# Editing a minibinder against fumarase D

Fumarase D is a small bacterial enzyme. The site in question is a mostly helical surface where hydrophobic side chains lie among polar and charged ones.

The target sequence: MGNLTKDDELYREMCRVVGKVVLEMRDLGQEPKHIVIAGVLRTALANQRIQRSDLEKQAMETVIKALAS

The starting minibinder, 94 residues long: SPNYNIDEMVEAVRNGEAADVADFILENGPDAETLKTVAAKLSGSALAVLLTAVVKEAPSKKAAEEVLTKLLGPENADVVRFWLEQADEYKASQ

Predicted starting complex, target first:
């Protein structure tokens, strides 16, 4: 049950991360192509000035693998 | 005369003028400290739009690599390579 709860938390975080990028890109007038979304997340992870929870970092990494493959 | 300061570059990217900023950067070669500050002031999505514009506007892969390295930092060569690979794929699909 704890394992299932952690999987739900990760999936929810992945959805939040992707949704934020998609909406930001649309605000900038850019089509949110899947590979560009992966690029946004990889670039954001490289920015060491942004503090992130371990959950958010894991979600970003998982999305990158799913979208850049 | 197109002479951007840091805040002007940031505002221009936010306003959909990333191509003009990319051209300025490629032509004038701002130093790494300036470009690091620009990158730090942009949201992740806005920075990605600028990176895409640099890749599109650069006269060569080497020129794009130099600018991307300044924007992302030399410690992030893997991220620079990611964007350079996307440029090749993007241009091949045009």
């Amino acid at each position: 049950m704890g394992n299932l709860t952690k999987d739900d938390e990760l999936y929810r975080e992945m959805c939040r991360v992707v949704g934020k990028v998609v909406l930001e890109m649309r605000d900038l007038g850019q089509e949110p192509k899947h590979i560009v979304i992966a690029g946004v997340l990889r670039t954001a992870l490289a920015n060491q000035r942004i503090q992130r929870s371990d959950l958010e970092k894991q979600a970003m990494e998982t999305v990158i693998k799913a979208l850049a493959s | 005369s197109p002479n951007y300061n840091i805040d002007e570059m940031v505002e221009a990217v936010r306003n959909g003028e990333a191509a003009d900023v990319a051209d300025f950067i490629l032509e004038n070669g701002p130093d790494a400290e300036t470009l690091k500050t620009v990158a730090a002031k942009l949201s992740g999505s806005a920075l990605a739009v600028l990176l895409t514009a640099v890749v599109k506007e650069a006269p060569s892969k080497k020129a794009a690599e130099e600018v991307l390295t300044k924007l992302l930092g030399p410690e992030n060569a893997d991220v620079v390579r990611f964007w350079l690979e996307q440029a090749d794929e993007y241009k091949a699909s045009q």

The binder meets the site with helix 4, which lies against target Glu24, Leu28, Gln30 and Val40, and helix 6, which follows the stretch from target Ile35 to Thr43. Each variant is compared with the parent, the best design so far. All structures and outcomes here are computed predictions, not laboratory measurements.

## Glutamine in place of Leu47

Binder Leu47, in helix 4, only grazes target Thr43. Is glutamine here a gain or a loss for predicted binding?

Seemingly neither, so the parent stays. Glutamine grazes the same threonine, while binder Thr52 picks up target Val36 and binder Phe82 reaches target Ile64. So marginal a contact probably does not need a hydrophobic side chain.

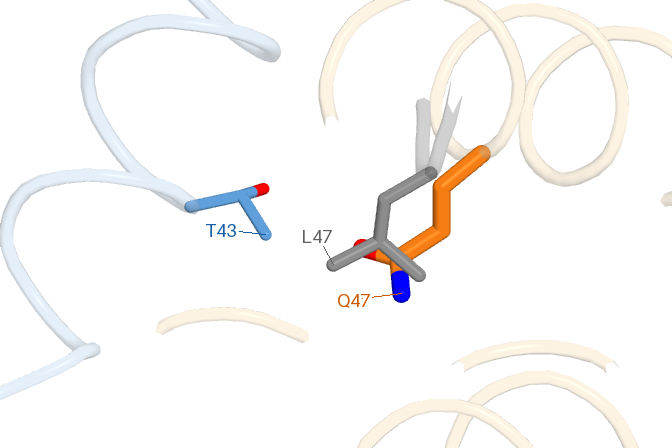
Glutamine (orange) in place of binder Leu47 (gray), with target Thr43 (blue). These views use one predicted model apiece and draw its polar contacts as dashes; the text counts only contacts that most of the models share.

## Serine in place of Trp83

Binder Trp83, in helix 6, rests on target Gly39 and hydrogen-bonds to target Thr43. Does serine enhance binding?

No, predicted binding falls sharply, and the variant cannot be placed reliably. Glycine leaves room for a broad ring to lie against the target helix, and serine is probably too small to cover that surface.

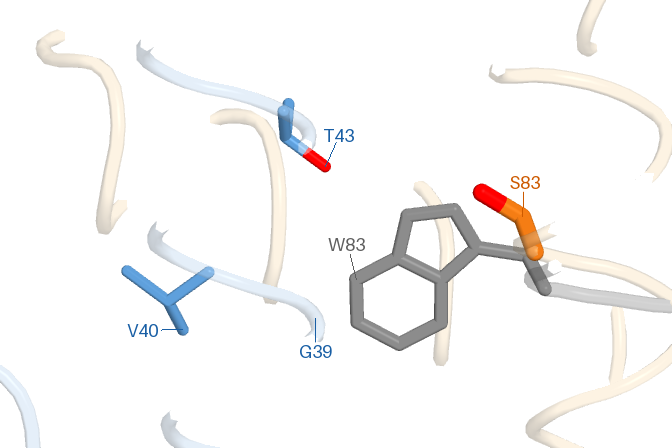
Serine in place of binder Trp83, with target Gly39, Val40 and Thr43.

## Proline in place of Arg14

Binder Arg14, in helix 1, brushes target Leu28. Does the proline variant retain less affinity than the parent?

No, predicted affinity is about the same, and the parent stays. The faint contact persists. Proline usually strains a helix, but no cost shows here.

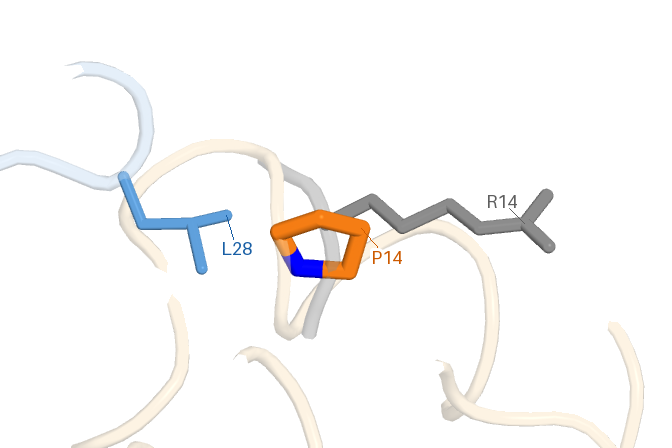
Proline in place of binder Arg14, with target Leu28.

## Phenylalanine in place of Leu72, leucine in place of Phe82

Binder Leu72, in helix 5, skims target Thr43, while binder Phe82, in helix 6, lies against target Ile35, Ala38, Gly39 and Arg42. Where does this double variant stand?

Behind the parent in predicted binding, with no dependable pose. Losing the ring at 82 may matter, but this pair cannot separate the edits.

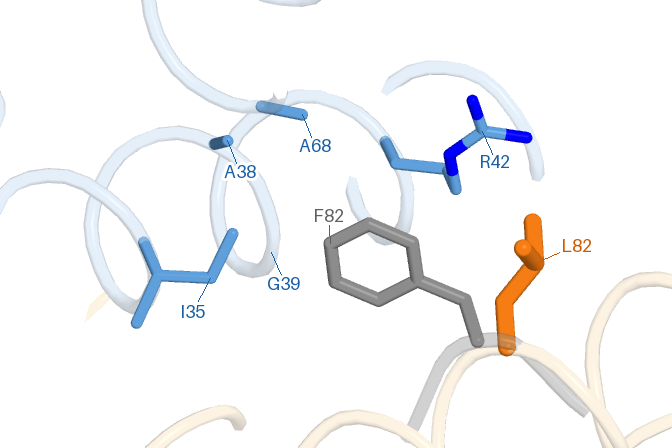
Leucine in place of binder Phe82, overlaid on the parent's pose, with target Ile35, Ala38, Gly39, Arg42 and Ala68.

## Asparagine in place of Ser45

Binder Ser45, in helix 4, sits against target Glu24 and hydrogen-bonds to it. What does asparagine do to binding strength?

Predicted strength decreases, and the binder's placement becomes uncertain. Asparagine can also donate a hydrogen bond, but its larger amide may not fit where the short hydroxyl does.

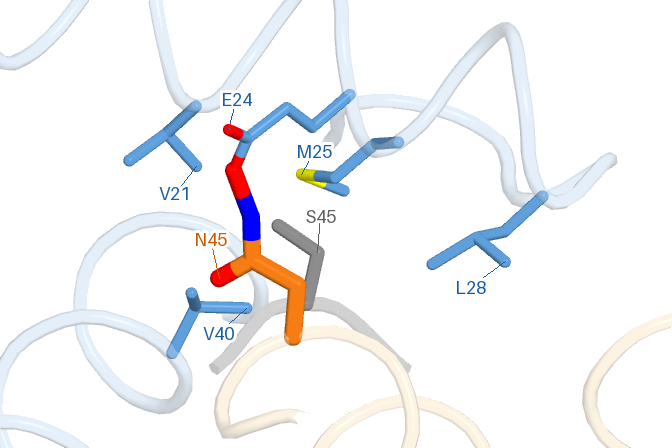
Asparagine in place of binder Ser45, with target Glu24 and neighbours including Met25 and Leu28.

## Glutamine in place of Ala40

Binder Ala40, in helix 3, has only glancing contact with target Arg49. Does the glutamine variant lose or gain affinity?

It gains predicted affinity and becomes the parent. Gln40 makes no lasting contact with the target, so the contacts do not explain the gain.

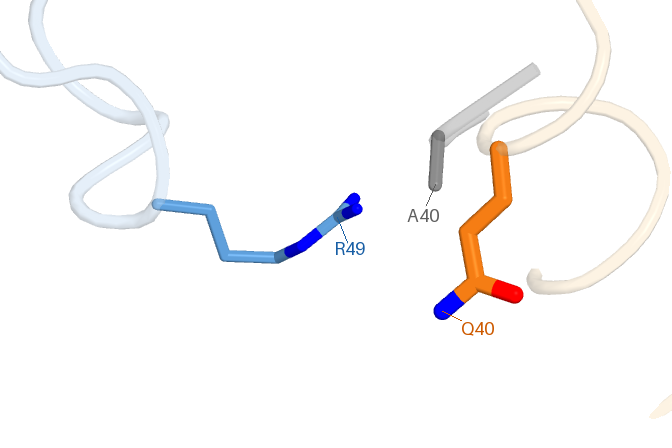
Glutamine in place of binder Ala40, with target Arg49.

## Glycine in place of Ala48

Binder Ala48, in helix 4, presses against target Val40. Is glycine a gain or a loss?

Seemingly a large gain in predicted binding, and the edit is carried forward. Gly48 hardly meets the valine, but binder Phe82 now reaches target Ile64, and binder Tyr90 meets target Ile35. Removing a methyl group may let helix 6 settle closer, outweighing glycine's usual cost in a helix.

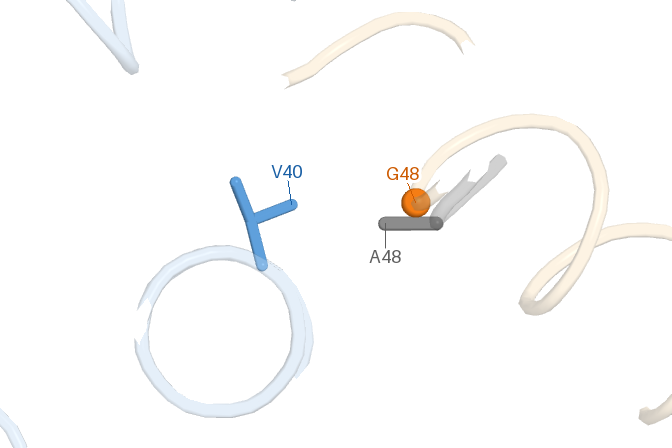
Glycine in place of binder Ala48, with target Val40.

## Arginine in place of Val49

Binder Val49, in helix 4, nestles against target Leu28 and Gln30. Does arginine enhance binding?

No, it greatly reduces predicted binding, and no trustworthy pose emerges. A long, charged side chain is probably a poor match for the hydrophobic leucine.

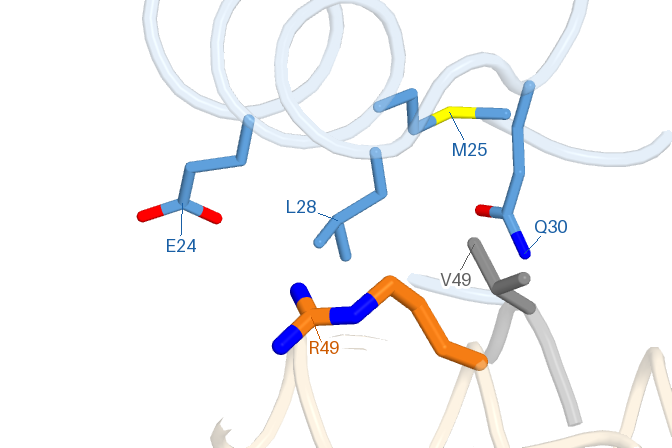
Arginine in place of binder Val49, with target Glu24, Met25, Leu28 and Gln30.

## Valine in place of Ala46

Binder Ala46, in helix 4, also leans on target Leu28. Does the valine variant retain less affinity?

Yes, it is predicted to retain less. Valine keeps the leucine contact, but binder Phe82 loses target Ile64. The added bulk may nudge the binder out of its close fit.

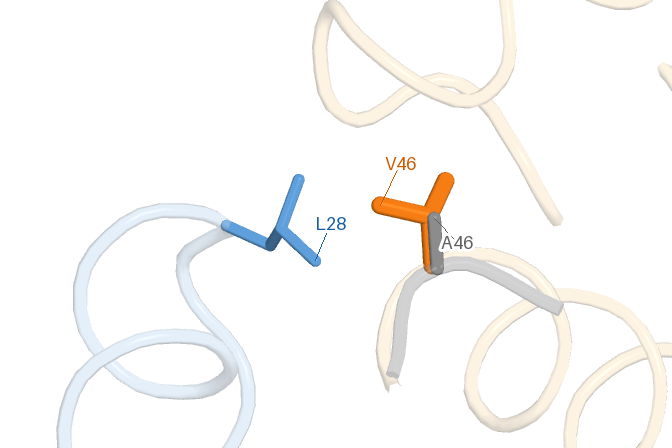
Valine in place of binder Ala46, with target Leu28.

## Leucine in place of Phe82

In this parent, binder Phe82 spans target Ala38, Gly39, Arg42, Ile64 and Ala68. Where does the variant with leucine alone stand?

Behind the parent in modelled binding. Leu82 keeps only target Arg42, and binder Tyr90 loses target Lys33 and Ile35. New contacts, from binder Val79 to target Arg42 and from binder Gln86 to the backbone of target Ile35, do not compensate. Leucine seems a poor substitute for a flat ring here.

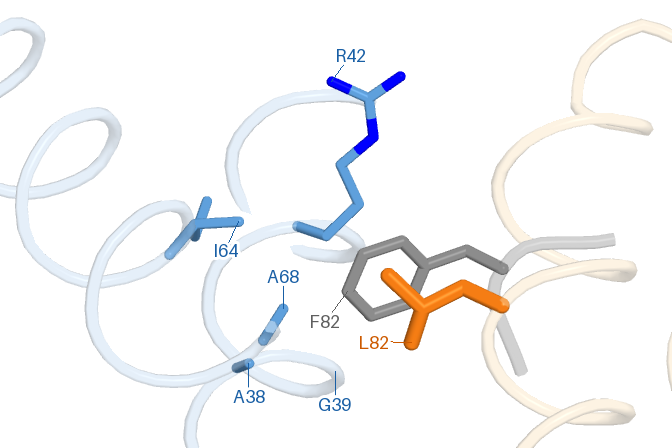
Leucine in place of binder Phe82, with target Ala38, Gly39, Arg42, Ile64 and Ala68.

## Glutamate in place of Val49

Binder Val49 still sits against target Leu28 and Gln30. How does glutamate affect binding strength?

Predicted strength drops steeply. Glutamate keeps the glutamine contact but loses the leucine. Since both charges fare badly, the position probably needs a compact hydrophobic side chain.

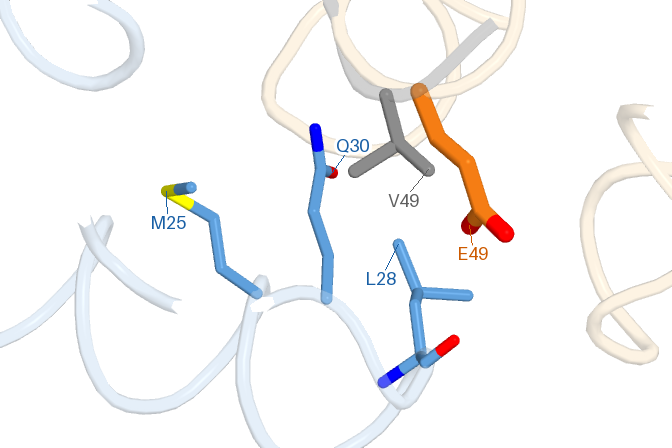
Glutamate in place of binder Val49, with target Met25, Leu28 and Gln30.

## Alanine in place of Gln94

Binder Gln94, at the end of the chain, has no stable contact with the target. Does the alanine variant lose or gain affinity?

Neither, by prediction, so the parent stays. Alanine also finds no steady partner, and binder Tyr90 loses target Lys33 at no apparent cost.

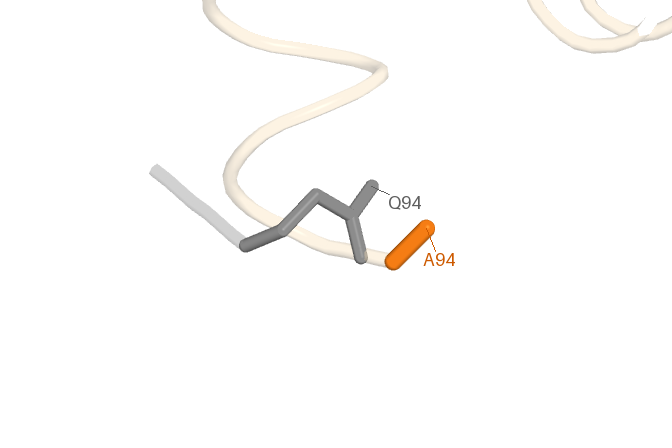
Alanine in place of binder Gln94, with the parent overlaid on the new pose and no target residue near enough to draw.

## Glutamate in place of Gly44, leucine in place of Tyr90

Binder Gly44, in helix 4, just brushes target Val40. Binder Tyr90, in helix 6, covers target Lys33, Ile35 and Val36. Is the pair a gain or a loss?

Seemingly a gain in predicted binding, and both edits are carried forward. Glu44 lies against target Ala44 and Ile50 and forms a salt bridge with target Arg52. Leu90 keeps target Ile35, and binder Ser93 meets target Lys33. The new charge pair is a plausible contributor, but neither edit is tested alone.

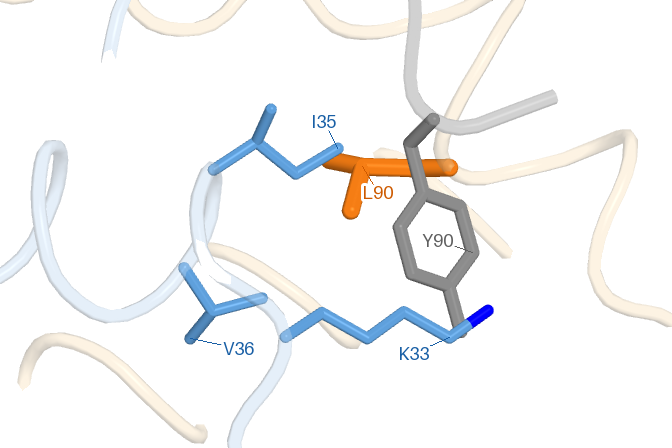
Leucine in place of binder Tyr90, with target Lys33, Ile35 and Val36.

## Histidine in place of Phe82, leucine in place of Glu89

Binder Phe82 covers target Ala38, Gly39, Arg42, Ile64 and Ala68, while binder Glu89, further along helix 6, touches target Ile35. Do these edits enhance binding?

No, predicted binding is essentially unaltered, and the parent stays. His82 keeps only target Arg42, and Leu89 keeps target Ile35. Binder Asp78 loses its salt bridge to that arginine, and binder Gln86 loses the isoleucine. Histidine's flat ring may offer something leucine at 82 lacks, or the second edit may compensate; the contacts do not settle it.

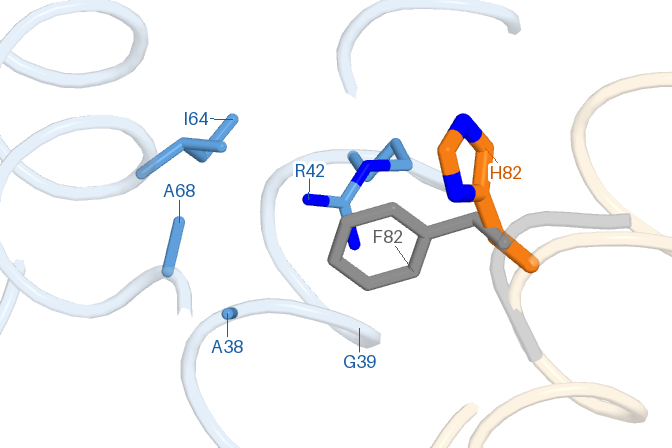
Histidine in place of binder Phe82, with target Ala38, Gly39, Arg42, Ile64 and Ala68.

## Phenylalanine in place of Val13, glutamine in place of Trp83

Binder Val13, in helix 1, grazes target Leu28, while binder Trp83 covers target Gly39 and hydrogen-bonds to target Thr43. Does this variant retain less affinity?

Yes, its predicted affinity is lower. Phe13 settles on the leucine, and Gln83 hydrogen-bonds to the threonine and the glycine's backbone. Helix 4 gains contacts with target Val36 and Thr43, but binder Val79, Phe82 and Ser93 lose target Thr43, Gly39 and Lys33, respectively. Hydrogen bonds may not replace tryptophan's broad face, though either edit could be responsible.

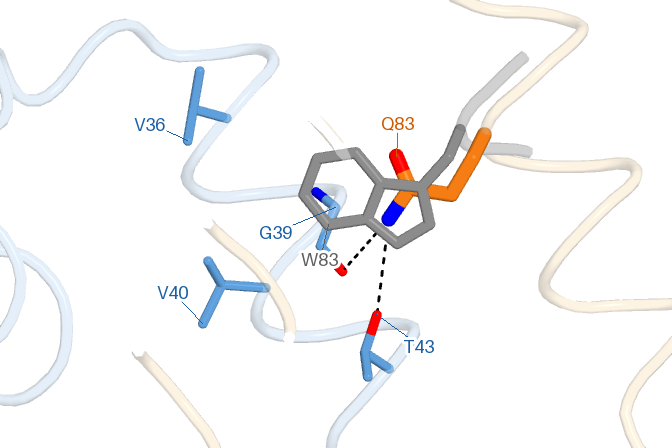
Glutamine in place of binder Trp83, with target Val36, Gly39, Val40 and Thr43.

## Aspartate in place of Ser93

Binder Ser93, at the end of helix 6, touches and hydrogen-bonds to target Lys33. Where does the aspartate variant stand?

Level in predicted binding, so the parent stays. Aspartate touches the lysine without the hydrogen bond, and binder Thr52 gains target Val36. At the interface's edge, water may blunt the benefit of an opposite charge.

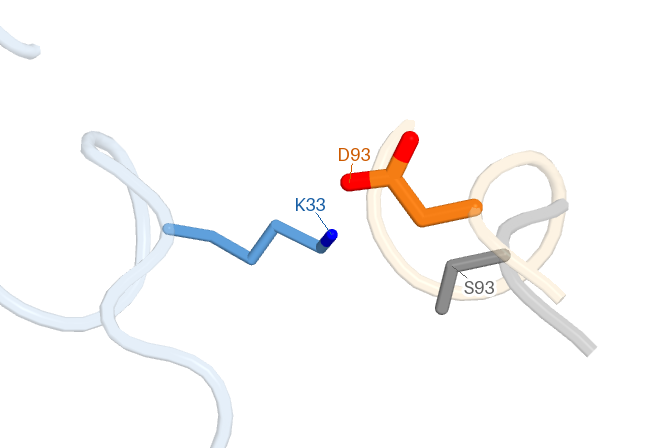
Aspartate in place of binder Ser93, with target Lys33.

## Tryptophan in place of Phe82

Binder Phe82 bridges from target Ala38, Gly39 and Arg42 to target Ile64 and Ala68. What does tryptophan do to binding strength?

Predicted strength is about the same, and the parent stays. Trp82 trades target Ile64 and Ala68 for Ile35, while binder Asp78 loses its salt bridge and binder Ser93 its packing against target Lys33. The position seems to accept different aromatic rings.

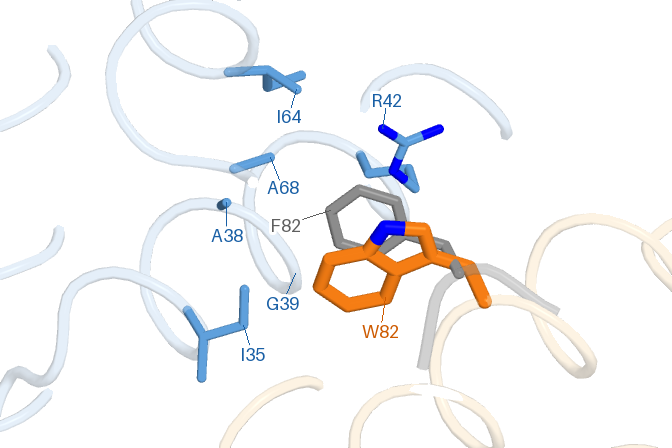
Tryptophan in place of binder Phe82, with target Ile35, Ala38, Gly39, Arg42, Ile64 and Ala68.

## Arginine in place of Leu51, leucine in place of Glu89

Binder Leu51, in helix 4, skims target Thr43, and binder Glu89 rests on target Ile35. Does this variant lose or gain affinity?

It loses a great deal of predicted affinity. Arg51 presses on the threonine, Leu89 has no steady partner, and binder Glu44 and Phe82 lose target Ile50 and Ile64, respectively. Leu89 is tolerated in the earlier pair, which casts suspicion on the bulky, charged arginine, but neither edit is isolated.

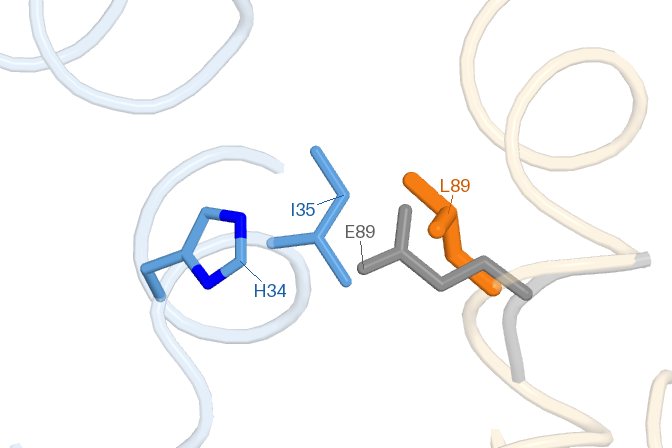
Leucine in place of binder Glu89, with target His34 and Ile35.

## What fumarase D wants from a binder

The best design carries glutamine in place of Ala40, glutamate in place of Gly44, glycine in place of Ala48 and leucine in place of Tyr90. Its predicted binding is far better than the starting design's, and its interface is modelled with confidence.

Its sequence: SPNYNIDEMVEAVRNGEAADVADFILENGPDAETLKTVAQKLSESALGVLLTAVVKEAPSKKAAEEVLTKLLGPENADVVRFWLEQADELKASQ

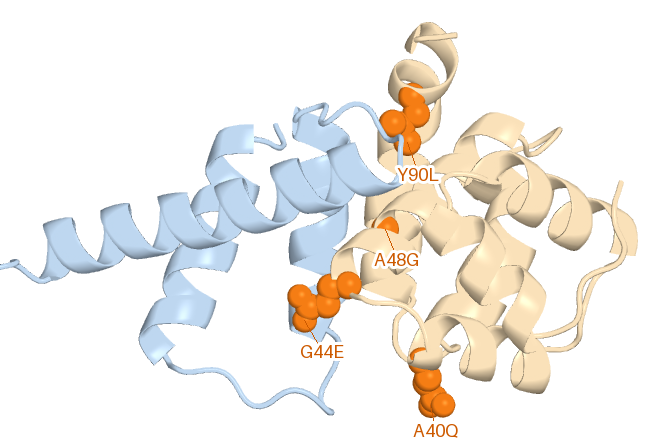
The final complex, with the target pale blue, the binder pale orange and side chains that differ from the start as orange spheres.

On binder helix 4, the predictions favor small residues that allow a close fit: serine at 45 for target Glu24, alanine at 46 and hydrophobic valine at 49 for target Leu28, and glycine at 48 opposite target Val40. Glutamate at 44, which pairs with target Arg52, is favored together with leucine at 90. Glutamine at 40, in helix 3, helps for reasons the contacts do not reveal.

On helix 6, they favor broad rings: an aromatic residue at 82 against target Arg42 and its neighbours, and tryptophan at 83 over target Gly39 and Thr43. Around these, binder Asp78 pairs with target Arg42, binder Val79 meets target Thr43, and binder Gln86, Glu89 and Leu90 gather at target Ile35. Binder positions 14, 47, 93 and 94 tolerate the edits tried.

The predictions argue against either charge at binder position 49, extra bulk at 45, 46 or 48, and giving up the rings at 82 or 83. With less certainty, they also disfavor arginine at 51.